The target is a phospholipase A2 from Trichoplax, possibly a single domain of the protein.

Target sequence: MKVFCLVIAALFVACEAKNADRSALNFQSMISYTTGRSALAFNGYGNWCGLGPYFSTPATVDKIDECCRSHDNCYSDTGCNLLQWEVLNPYDWHKNSAGRITCDDAWGTCDRANCECDRVAAECFASYPYNCDYAPLSYKLFC

The starting design is a 65-residue minibinder: MSERLFELLMMLVQLGEQFVKFQKRAEKSGVSEEGTQKFLEKFERRKPAILAMIEEAAKEEARQQ

Computed backbone of the complex, before any changes:
Amino acid sequence: MKVFCLVIAALFVACEAKNADRSALNFQSMISYTTGRSALAFNGYGNWCGLGPYFSTPATVDKIDECCRSHDNCYSDTGCNLLQWEVLNPYDWHKNSAGRITCDDAWGTCDRANCECDRVAAECFASYPYNCDYAPLSYKLFC
Amino acid sequence: MSERLFELLMMLVQLGEQFVKFQKRAEKSGVSEEGTQKFLEKFERRKPAILAMIEEAAKEEARQQ
């Protein structure tokens, strides 16, 4: 039994690594889809995007930064992200026939809650002008 | 190099940029002990995750050659 579990665990780890790769790209894929920009444009933007905030409660620098603050609050409000990282959210989603992002996990699950937070943020990013003054330094060359 | 591997390497660069940004803000404004711990927890979680994704992407490129 323990040998069988170890073999299953080894196969599961390989599947998890593949799923982790997909889940690490879920939010990035949404951002690329809604904005037409690389997700790299947003990682470190302003005071709230990426690892922000860098101090207690900074003001937002613009509407894009407000999207990030709302995203951080969304994750905090779910109570689901005590054990999850933004990069490793393994939810399922698709684009419906109208081109809108649709979360596929059941209501009441953490995967659904995380997907809805990411969808709202990705749509939020697409709704407002991007300001290269606040872009991460590594992205400014692509402005 | 694939676009995926390039993007992952740039995510690692951006992690370093954000760490430097935190250090500068901490020197200038002061940062609460709680704020410092939250930042470092995010940093320490993202670093190994990004490195693991880079390693897997590099291995996948090698297999496809």
């Amino acid at each position: 039994m323990k040998v069988f579990c170890l073999v299953i665990a080894a196969l599961f780890v390989a599947c998890e690594a593949k799923n982790a790769d997909r889940s690490a790209l879920n939010f990035q894929s949404m951002i690329s889809y809604t904005t037409g920009r690389s997700a790299l444009a947003f990682n470190g933007y302003g005071n709230w995007c990426g690892l922000g905030p860098y101090f207690s409660t900074p003001a937002t620098v613009d509407k894009i930064d407000e999207c990030c603050r709302s995203h951080d609050n969304c994750y905090s409000d779910t109570g689901c992200n005590l054990l999850q990282w933004e990069v490793l959210n393994p939810y399922d989603w698709h684009k419906n026939s109208a081109g809108r992002i649709t979360c596929d996990d059941a209501w009441g699950t953490c995967d659904r809650a995380n997907c809805e937070c990411d969808r709202v943020a990705a749509e939020c990013f697409a709704s407002y002008p991007y300001n290269c003054d606040y872009a991460p330094l590594s992205y400014k060359l692509f402005c | 190099m694939s676009e995926r591997l390039f993007e992952l390497l740039m995510m690692l660069v951006q992690l370093g940029e954000q760490f430097v940004k935190f250090q500068k803000r901490a020197e200038k404004s002061g940062v609460s002990e709680e704020g410092t711990q939250k930042f470092l927890e995010k940093f320490e979680r993202r670093k190994p995750a990004i490195l693991a994704m880079i390693e897997e992407a590099a291995k996948e490129e090698a297999r496809q050659q």

The site centres on a target loop bearing L51, Y54 and F55, with L40, N43 and S138 alongside. Two binder helices lie across it. All structures and binding outcomes here are computed predictions, and none comes from an experiment. Each variant changes binder residues in the parent sequence, the best design so far.

## Variant 1: M11F

Q: Binder M11, in the first helix, rests against target Q28. What does M11F do?

A: It is predicted to stabilize the complex, and F11 joins the parent sequence. The binder shifts, the ring settles on target L40 and N43, and binder K42 gains a salt bridge to target D72. A rigid, nonpolar ring probably suits the surface around that leucine.

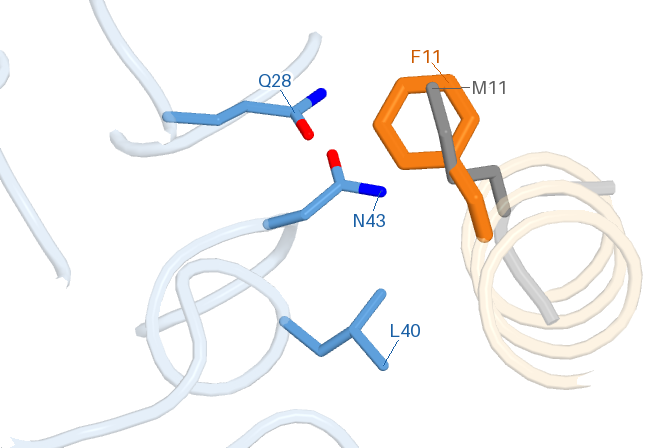
M11F with target Q28, L40 and N43; the old side chain is gray, the new one orange and the target's residues blue. These views use one predicted model apiece and draw its polar contacts as dashes; the discussion ignores those that don't recur across predictions.

## Variant 2: S32D, K42L, A52G

Q: Binder loop residue S32 grazes target F55. In the second helix, K42 bonds to target G50, G52 and D72, while A52 touches target L25. How do S32D, K42L and A52G fare?

A: Strong destabilization is predicted, and the binder cannot be placed reliably. Leucine cannot make lysine's polar bonds, and glycine may loosen the helix, but neither effect is isolated.

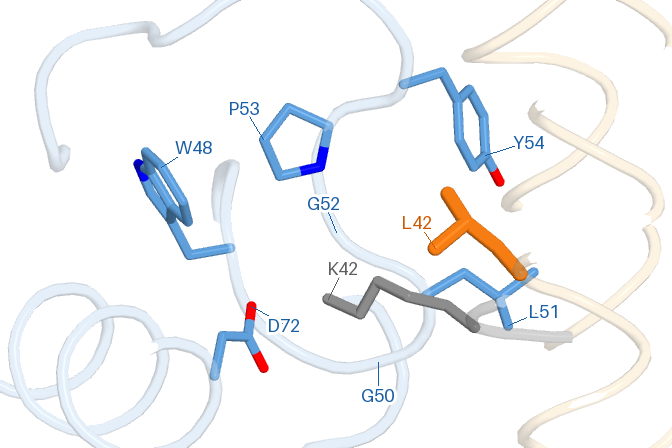
K42L near target G50, L51, G52 and D72.

## Variant 3: G35H

Q: G35, in the binder's second helix, scarcely reaches target Y54 and F55. What follows from G35H?

A: The modelled complex is far less stable. Histidine meets target F55 and S56, but the binder moves and its K42 loses the bridge to target D72. In this parent sequence, the added bulk may not fit without displacing the binder.

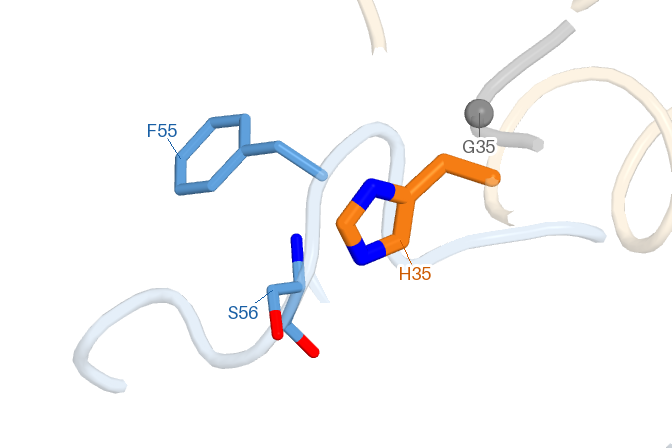
G35H beside target F55 and S56.

## Variant 4: F22H, R45A, E55P

Q: Binder F22 lies against target Y54 and F55, R45 brushes target N81 and L82, and E55 touches target A20. What happens with F22H, R45A and E55P?

A: They are predicted to destabilize the complex greatly. In a shifted pose, H22 bonds to the target G52 backbone and A45 meets target L83, while P55 has no lasting partner. Proline may disrupt the second helix, though its share is unknown.

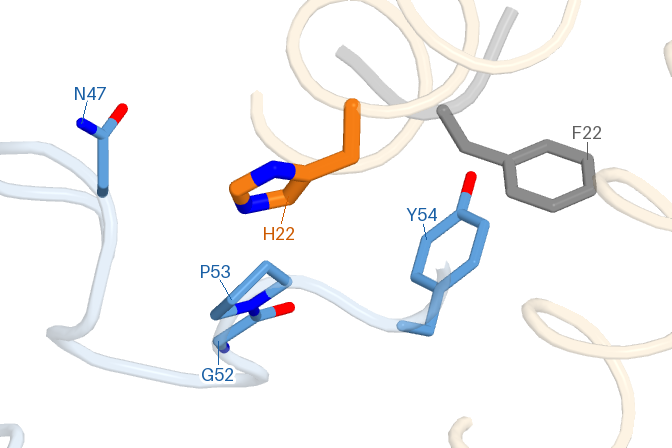
F22H with target G52, P53 and Y54, the old binder overlaid on the new pose.

## Variant 5: A26L, F39L, E56Y

Q: Binder A26 skims target F55, F39 covers target L51 and Y54, and E56 meets target R22. Where do A26L, F39L and E56Y lead?

A: They bring a large predicted loss of stability, with no dependable placement. Removing a ring from the central loop contact could matter, as could either accompanying change.

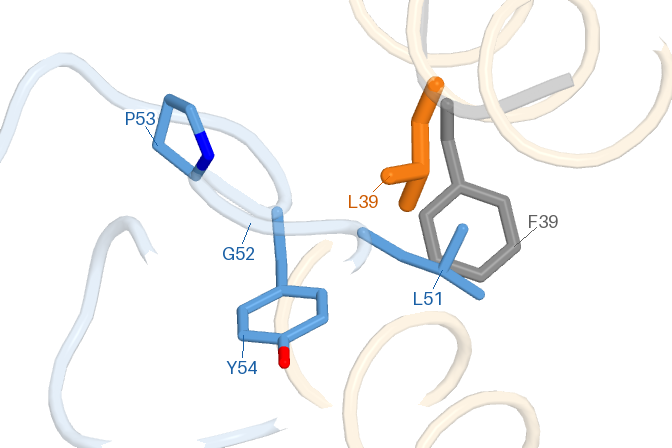
F39L overlaid on the parent pose, with target L51 and Y54.

## Variant 6: F22H

Q: What does F22H do alone, replacing the first-helix ring that contacts target Y54 and F55?

A: It destabilizes the predicted complex. H22 keeps target Y54 and bonds to the backbone of target G52, but binder K42 loses its own bond there. The polar ring may simply trade one hydrogen bond for another while offering less nonpolar surface.

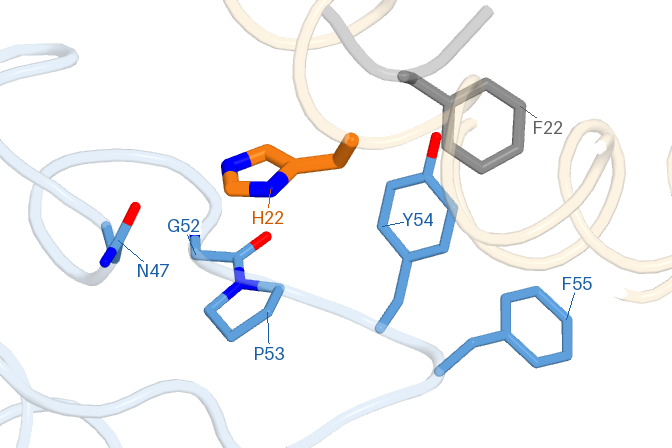
F22H among target G52, P53, Y54 and F55.

## Variant 7: R25A, S29H, G35H

Q: Binder R25 lies on target Y54 and F55, G35 only grazes them, and S29 has no steady contact. What comes of R25A, S29H and G35H?

A: The trio is predicted to stabilize the complex and is carried forward. A25 retains both aromatic partners, H29 reaches target F55, and H35 nestles against target P53, Y54 and F55, making backbone hydrogen bonds. Since G35H alone fares badly, context matters: trimming the arginine may make room for histidine.

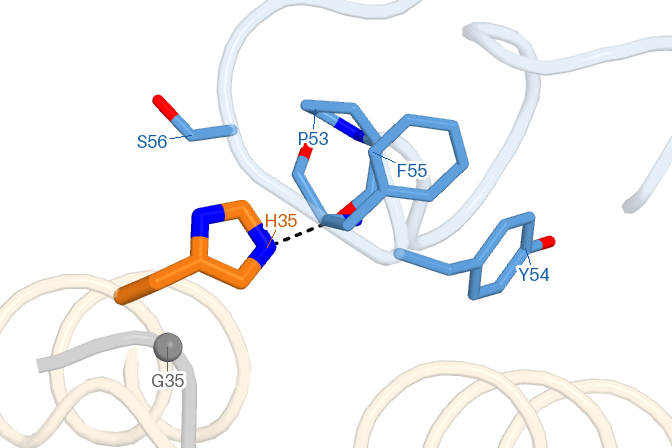
G35H with target P53, Y54, F55 and S56.

## Variant 8: F43Y

Q: F43, in the binder's second helix, presses on target L51. How does F43Y compare?

A: Predicted stability is about the same, so the parent sequence stands. The pose shifts, yet Y43 holds the same partner. The shared ring seems to do the work, with no evident benefit from the hydroxyl.

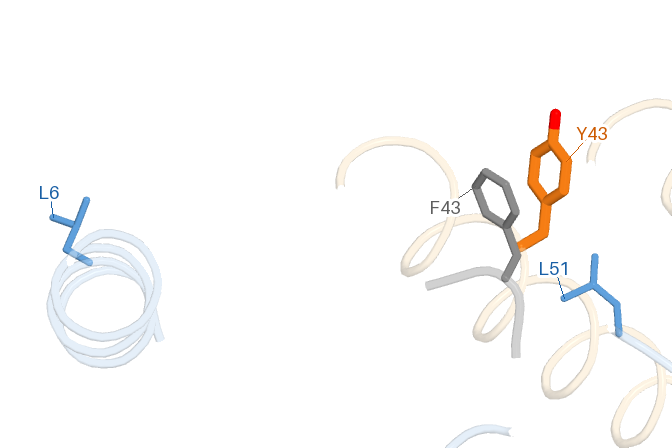
F43Y with target L6 and L51.

## Variant 9: V31T, S32T, R45A

Q: Binder loop residues V31 and S32 have no lasting target contacts, while R45 leans on target Y75 and W85. What do V31T, S32T and R45A bring?

A: The computed complex becomes more stable, and all three enter the parent sequence. A45 still touches target W85, the threonines remain unengaged, and binder K21 gains a bond to the target G46 backbone. These contacts do not clearly explain the gain.

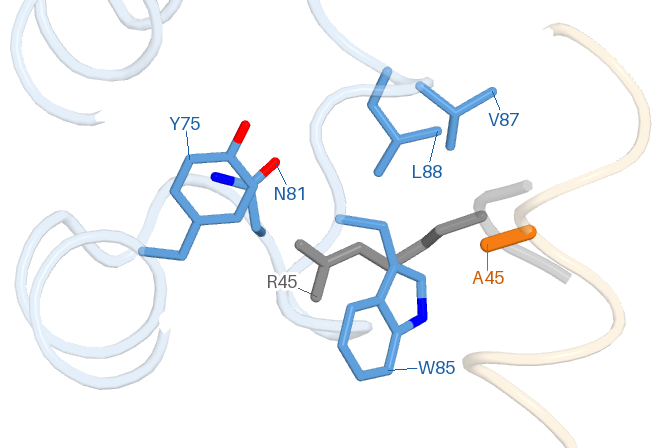
R45A near target Y75 and W85.

## Variant 10: Q14N, H29S, E55F

Q: Binder Q14 hydrogen-bonds to target L40 and N43, H29 touches target F55, and E55 meets target A17 and K18. What about Q14N, H29S and E55F?

A: Predicted stability falls sharply. N14 bonds to target N43 and S138, S29 hardly reaches its partner, and the new phenylalanine keeps only target A17. The shorter amide loses the bond to target L40, which may contribute.

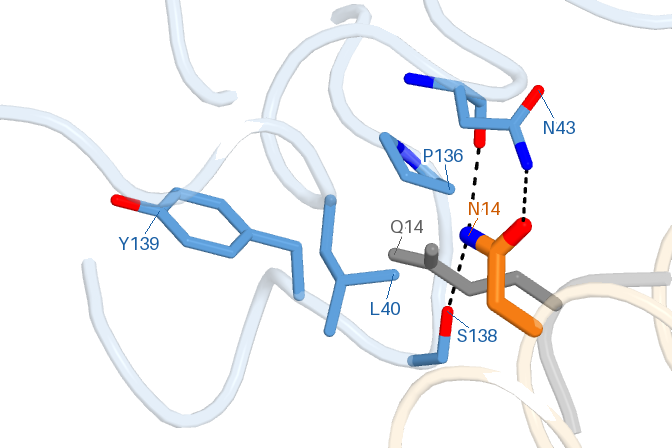
Q14N with target L40, N43 and S138.

## Variant 11: E17M

Q: E17, in the binder's first helix, touches target L137 and hydrogen-bonds to both backbone and side chain of target S138. What is the effect of E17M?

A: This single change is predicted to destabilize the complex severely, leaving the binder's position uncertain. Methionine has similar reach but no carboxylate, so those hydrogen bonds probably serve as an anchor.

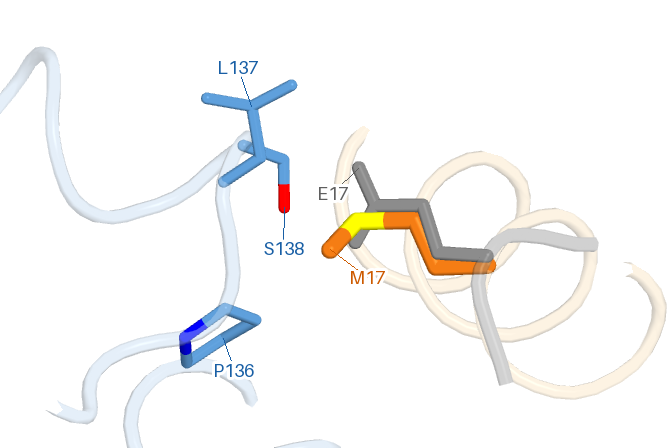
E17M beside target P136, L137 and S138.

## Variant 12: F6Y, F22H, R46F

Q: Binder F6 contacts target F142, F22 contacts target Y54, and R46 bonds to the target G50 backbone. How do F6Y, F22H and R46F play out?

A: Destabilization is predicted. Y6 largely slips off its partner, H22 keeps its own, and F46 lies against target G50 and L51 without the hydrogen bond. F22H, unfavorable alone earlier, may account for some of the loss.

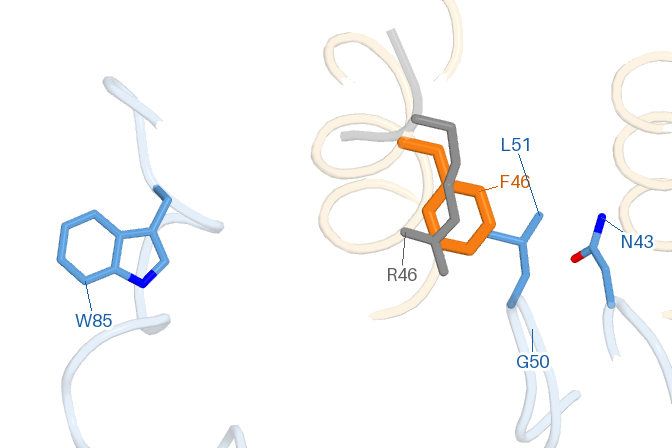
R46F near target G50 and L51.

## Variant 13: F11I, F22L, K42H

Q: Binder F11 sits on target L40 and N43, F22 sits on target Y54, and K42 pairs with target D72. What results from F11I, F22L and K42H?

A: The complex is expected to be much less stable, and no reliable arrangement emerges. Two flat rings disappear, and the short, mostly neutral histidine is unlikely to sustain the salt bridge. Any of these could contribute.

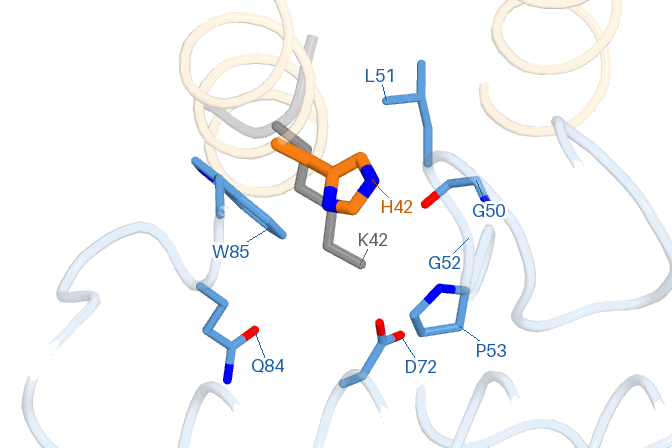
K42H overlaid on the parent pose, with target L51, G52 and D72.

## Variant 14: E56Y

Q: E56, late in the binder's second helix, forms a salt bridge with target R22. How does the complex respond to E56Y?

A: It is strongly destabilized in the prediction. Y56 hydrogen-bonds to target R22 and touches target L25, while binder Q18 loses target Y54. A neutral hydrogen bond apparently cannot replace the charge pair.

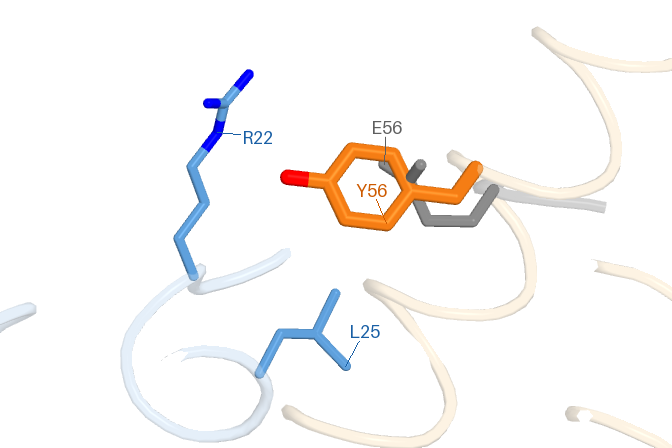
E56Y with target R22 and L25.

## Variant 15: A49W, M53V, E56S

Q: Binder A49 lightly contacts target A24 and L25, M53 rests on that leucine, and E56 pairs with target R22. What do A49W, M53V and E56S do?

A: They are predicted to destabilize the complex heavily, with no trustworthy pose. The negative charge is again removed, tryptophan may crowd the site, and valine may fall short of it.

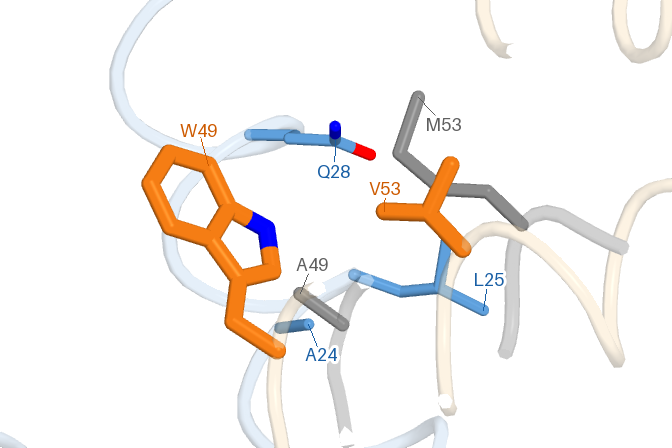
A49W and M53V near target A24, L25 and Q28.

## Variant 16: M10I, F11S, H29F

Q: Binder M10 touches target L40 and S138, F11 touches target L40 and N43, and H29 touches target F55. What follows M10I, F11S and H29F?

A: Computed stability drops. As the binder shifts, I10 keeps only target L40, S11 makes glancing contact, and F29 stays on target F55. Losing the ring at position 11 plausibly leaves the leucine less covered.

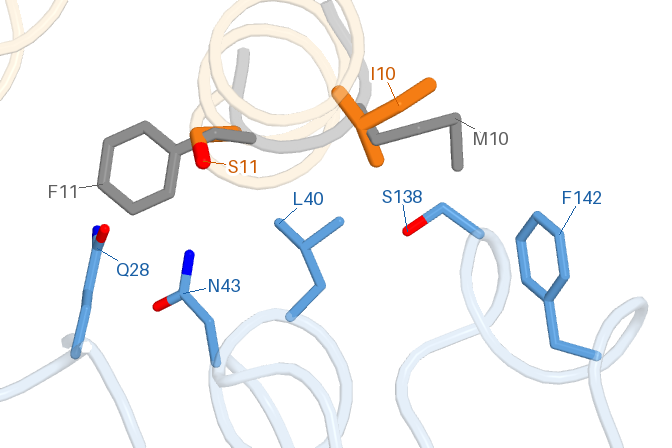
F11S and M10I with target L40, N43 and S138.

## Variant 17: H29D

Q: H29, near the end of the binder's first helix, leans on target F55. What does H29D mean for the complex?

A: Predicted stability is essentially unchanged, and the parent sequence keeps H29. D29 makes no steady target contact, which suggests that this peripheral interaction contributes little.

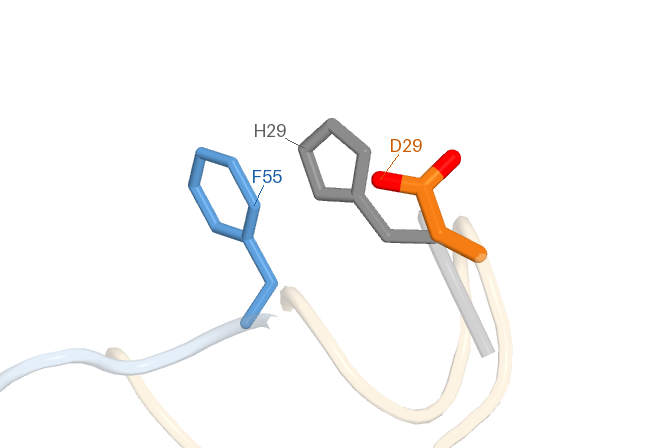
H29D beside target F55.

## Variant 18: F11K, E17M, K42F

Q: Binder F11 covers target L40, E17 bonds to target S138, and K42 bridges to target D72. How do F11K, E17M and K42F turn out?

A: Severe destabilization is predicted, and the binder's placement is unresolved. E17M alone has a similar effect, so the cost of the other two changes cannot be read here.

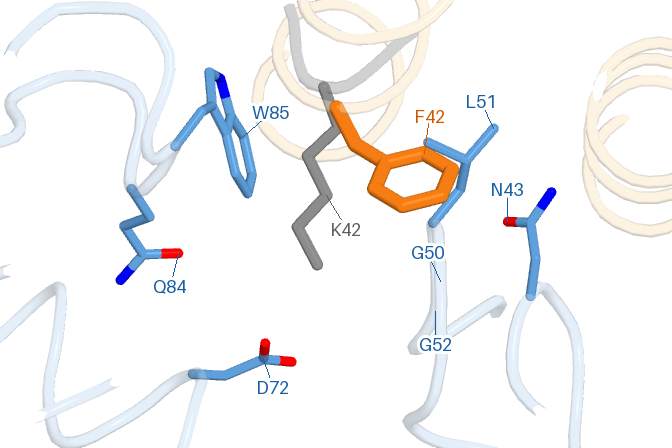
K42F overlaid on the parent pose, with target L51, G52 and D72.

## Variant 19: F11W, F43Y, M53N

Q: Binder F11 meets target L40 and N43, F43 meets target L51, and M53 meets target L25. What happens with F11W, F43Y and M53N?

A: The modelled complex loses much of its stability. The pose shifts as W11 extends to target Q28 and A39; Y43 keeps its partner, but N53 loses target L25. Since F43Y was neutral earlier, the larger ring or the polar asparagine is the likelier cause.

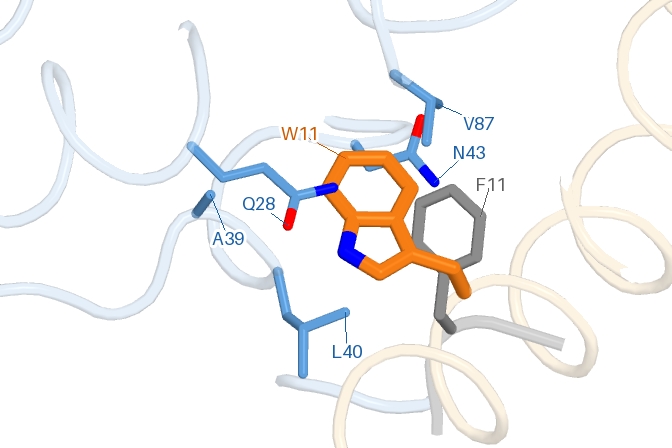
F11W with target Q28, A39, L40 and N43.

## What this target wants

The best design is variant 9, carrying M11F, R25A, S29H, V31T, S32T, G35H and R45A. It is predicted to form a far more stable complex than the starting design, with a confidently modelled interface.

Final sequence: MSERLFELLMFLVQLGEQFVKFQKAAEKHGTTEEHTQKFLEKFEARKPAILAMIEEAAKEEARQQ

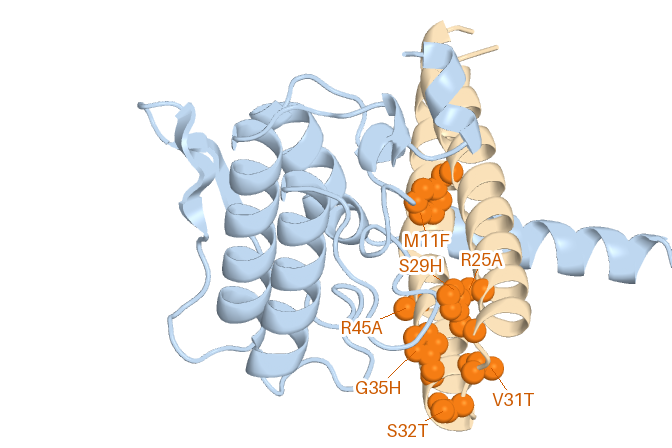
The final complex, with the target pale blue, the binder pale orange and side chains that differ from the start as orange spheres.

The predictions favor nonpolar cover for the target's leucines and aromatic rings: binder F11 on target L40, and binder F22, F39 and F43 around target L51 and Y54. Single changes support phenylalanine at positions 11 and 22, while position 43 tolerates tyrosine. Binder M53 on target L25 fits the pattern, though it is never changed alone.

They also favor well-matched polar partners, most clearly binder E17 at target S138 and binder E56 at target R22. Binder K42 at target D72 and binder Q14 at target L40 and N43 look useful, but are changed only in combinations. Binder Q18 and K21 bond to the target loop and remain untested. Histidine at binder position 35 is favored in the company of A25 and H29, although the H29 contact appears dispensable.

The predictions argue against replacing the anchoring glutamates with neutral, largely nonpolar side chains, putting histidine at position 22, or adding bulk beside the target loop without considering neighboring residues. A new contact seems to help only when the rest of the interface can accommodate it.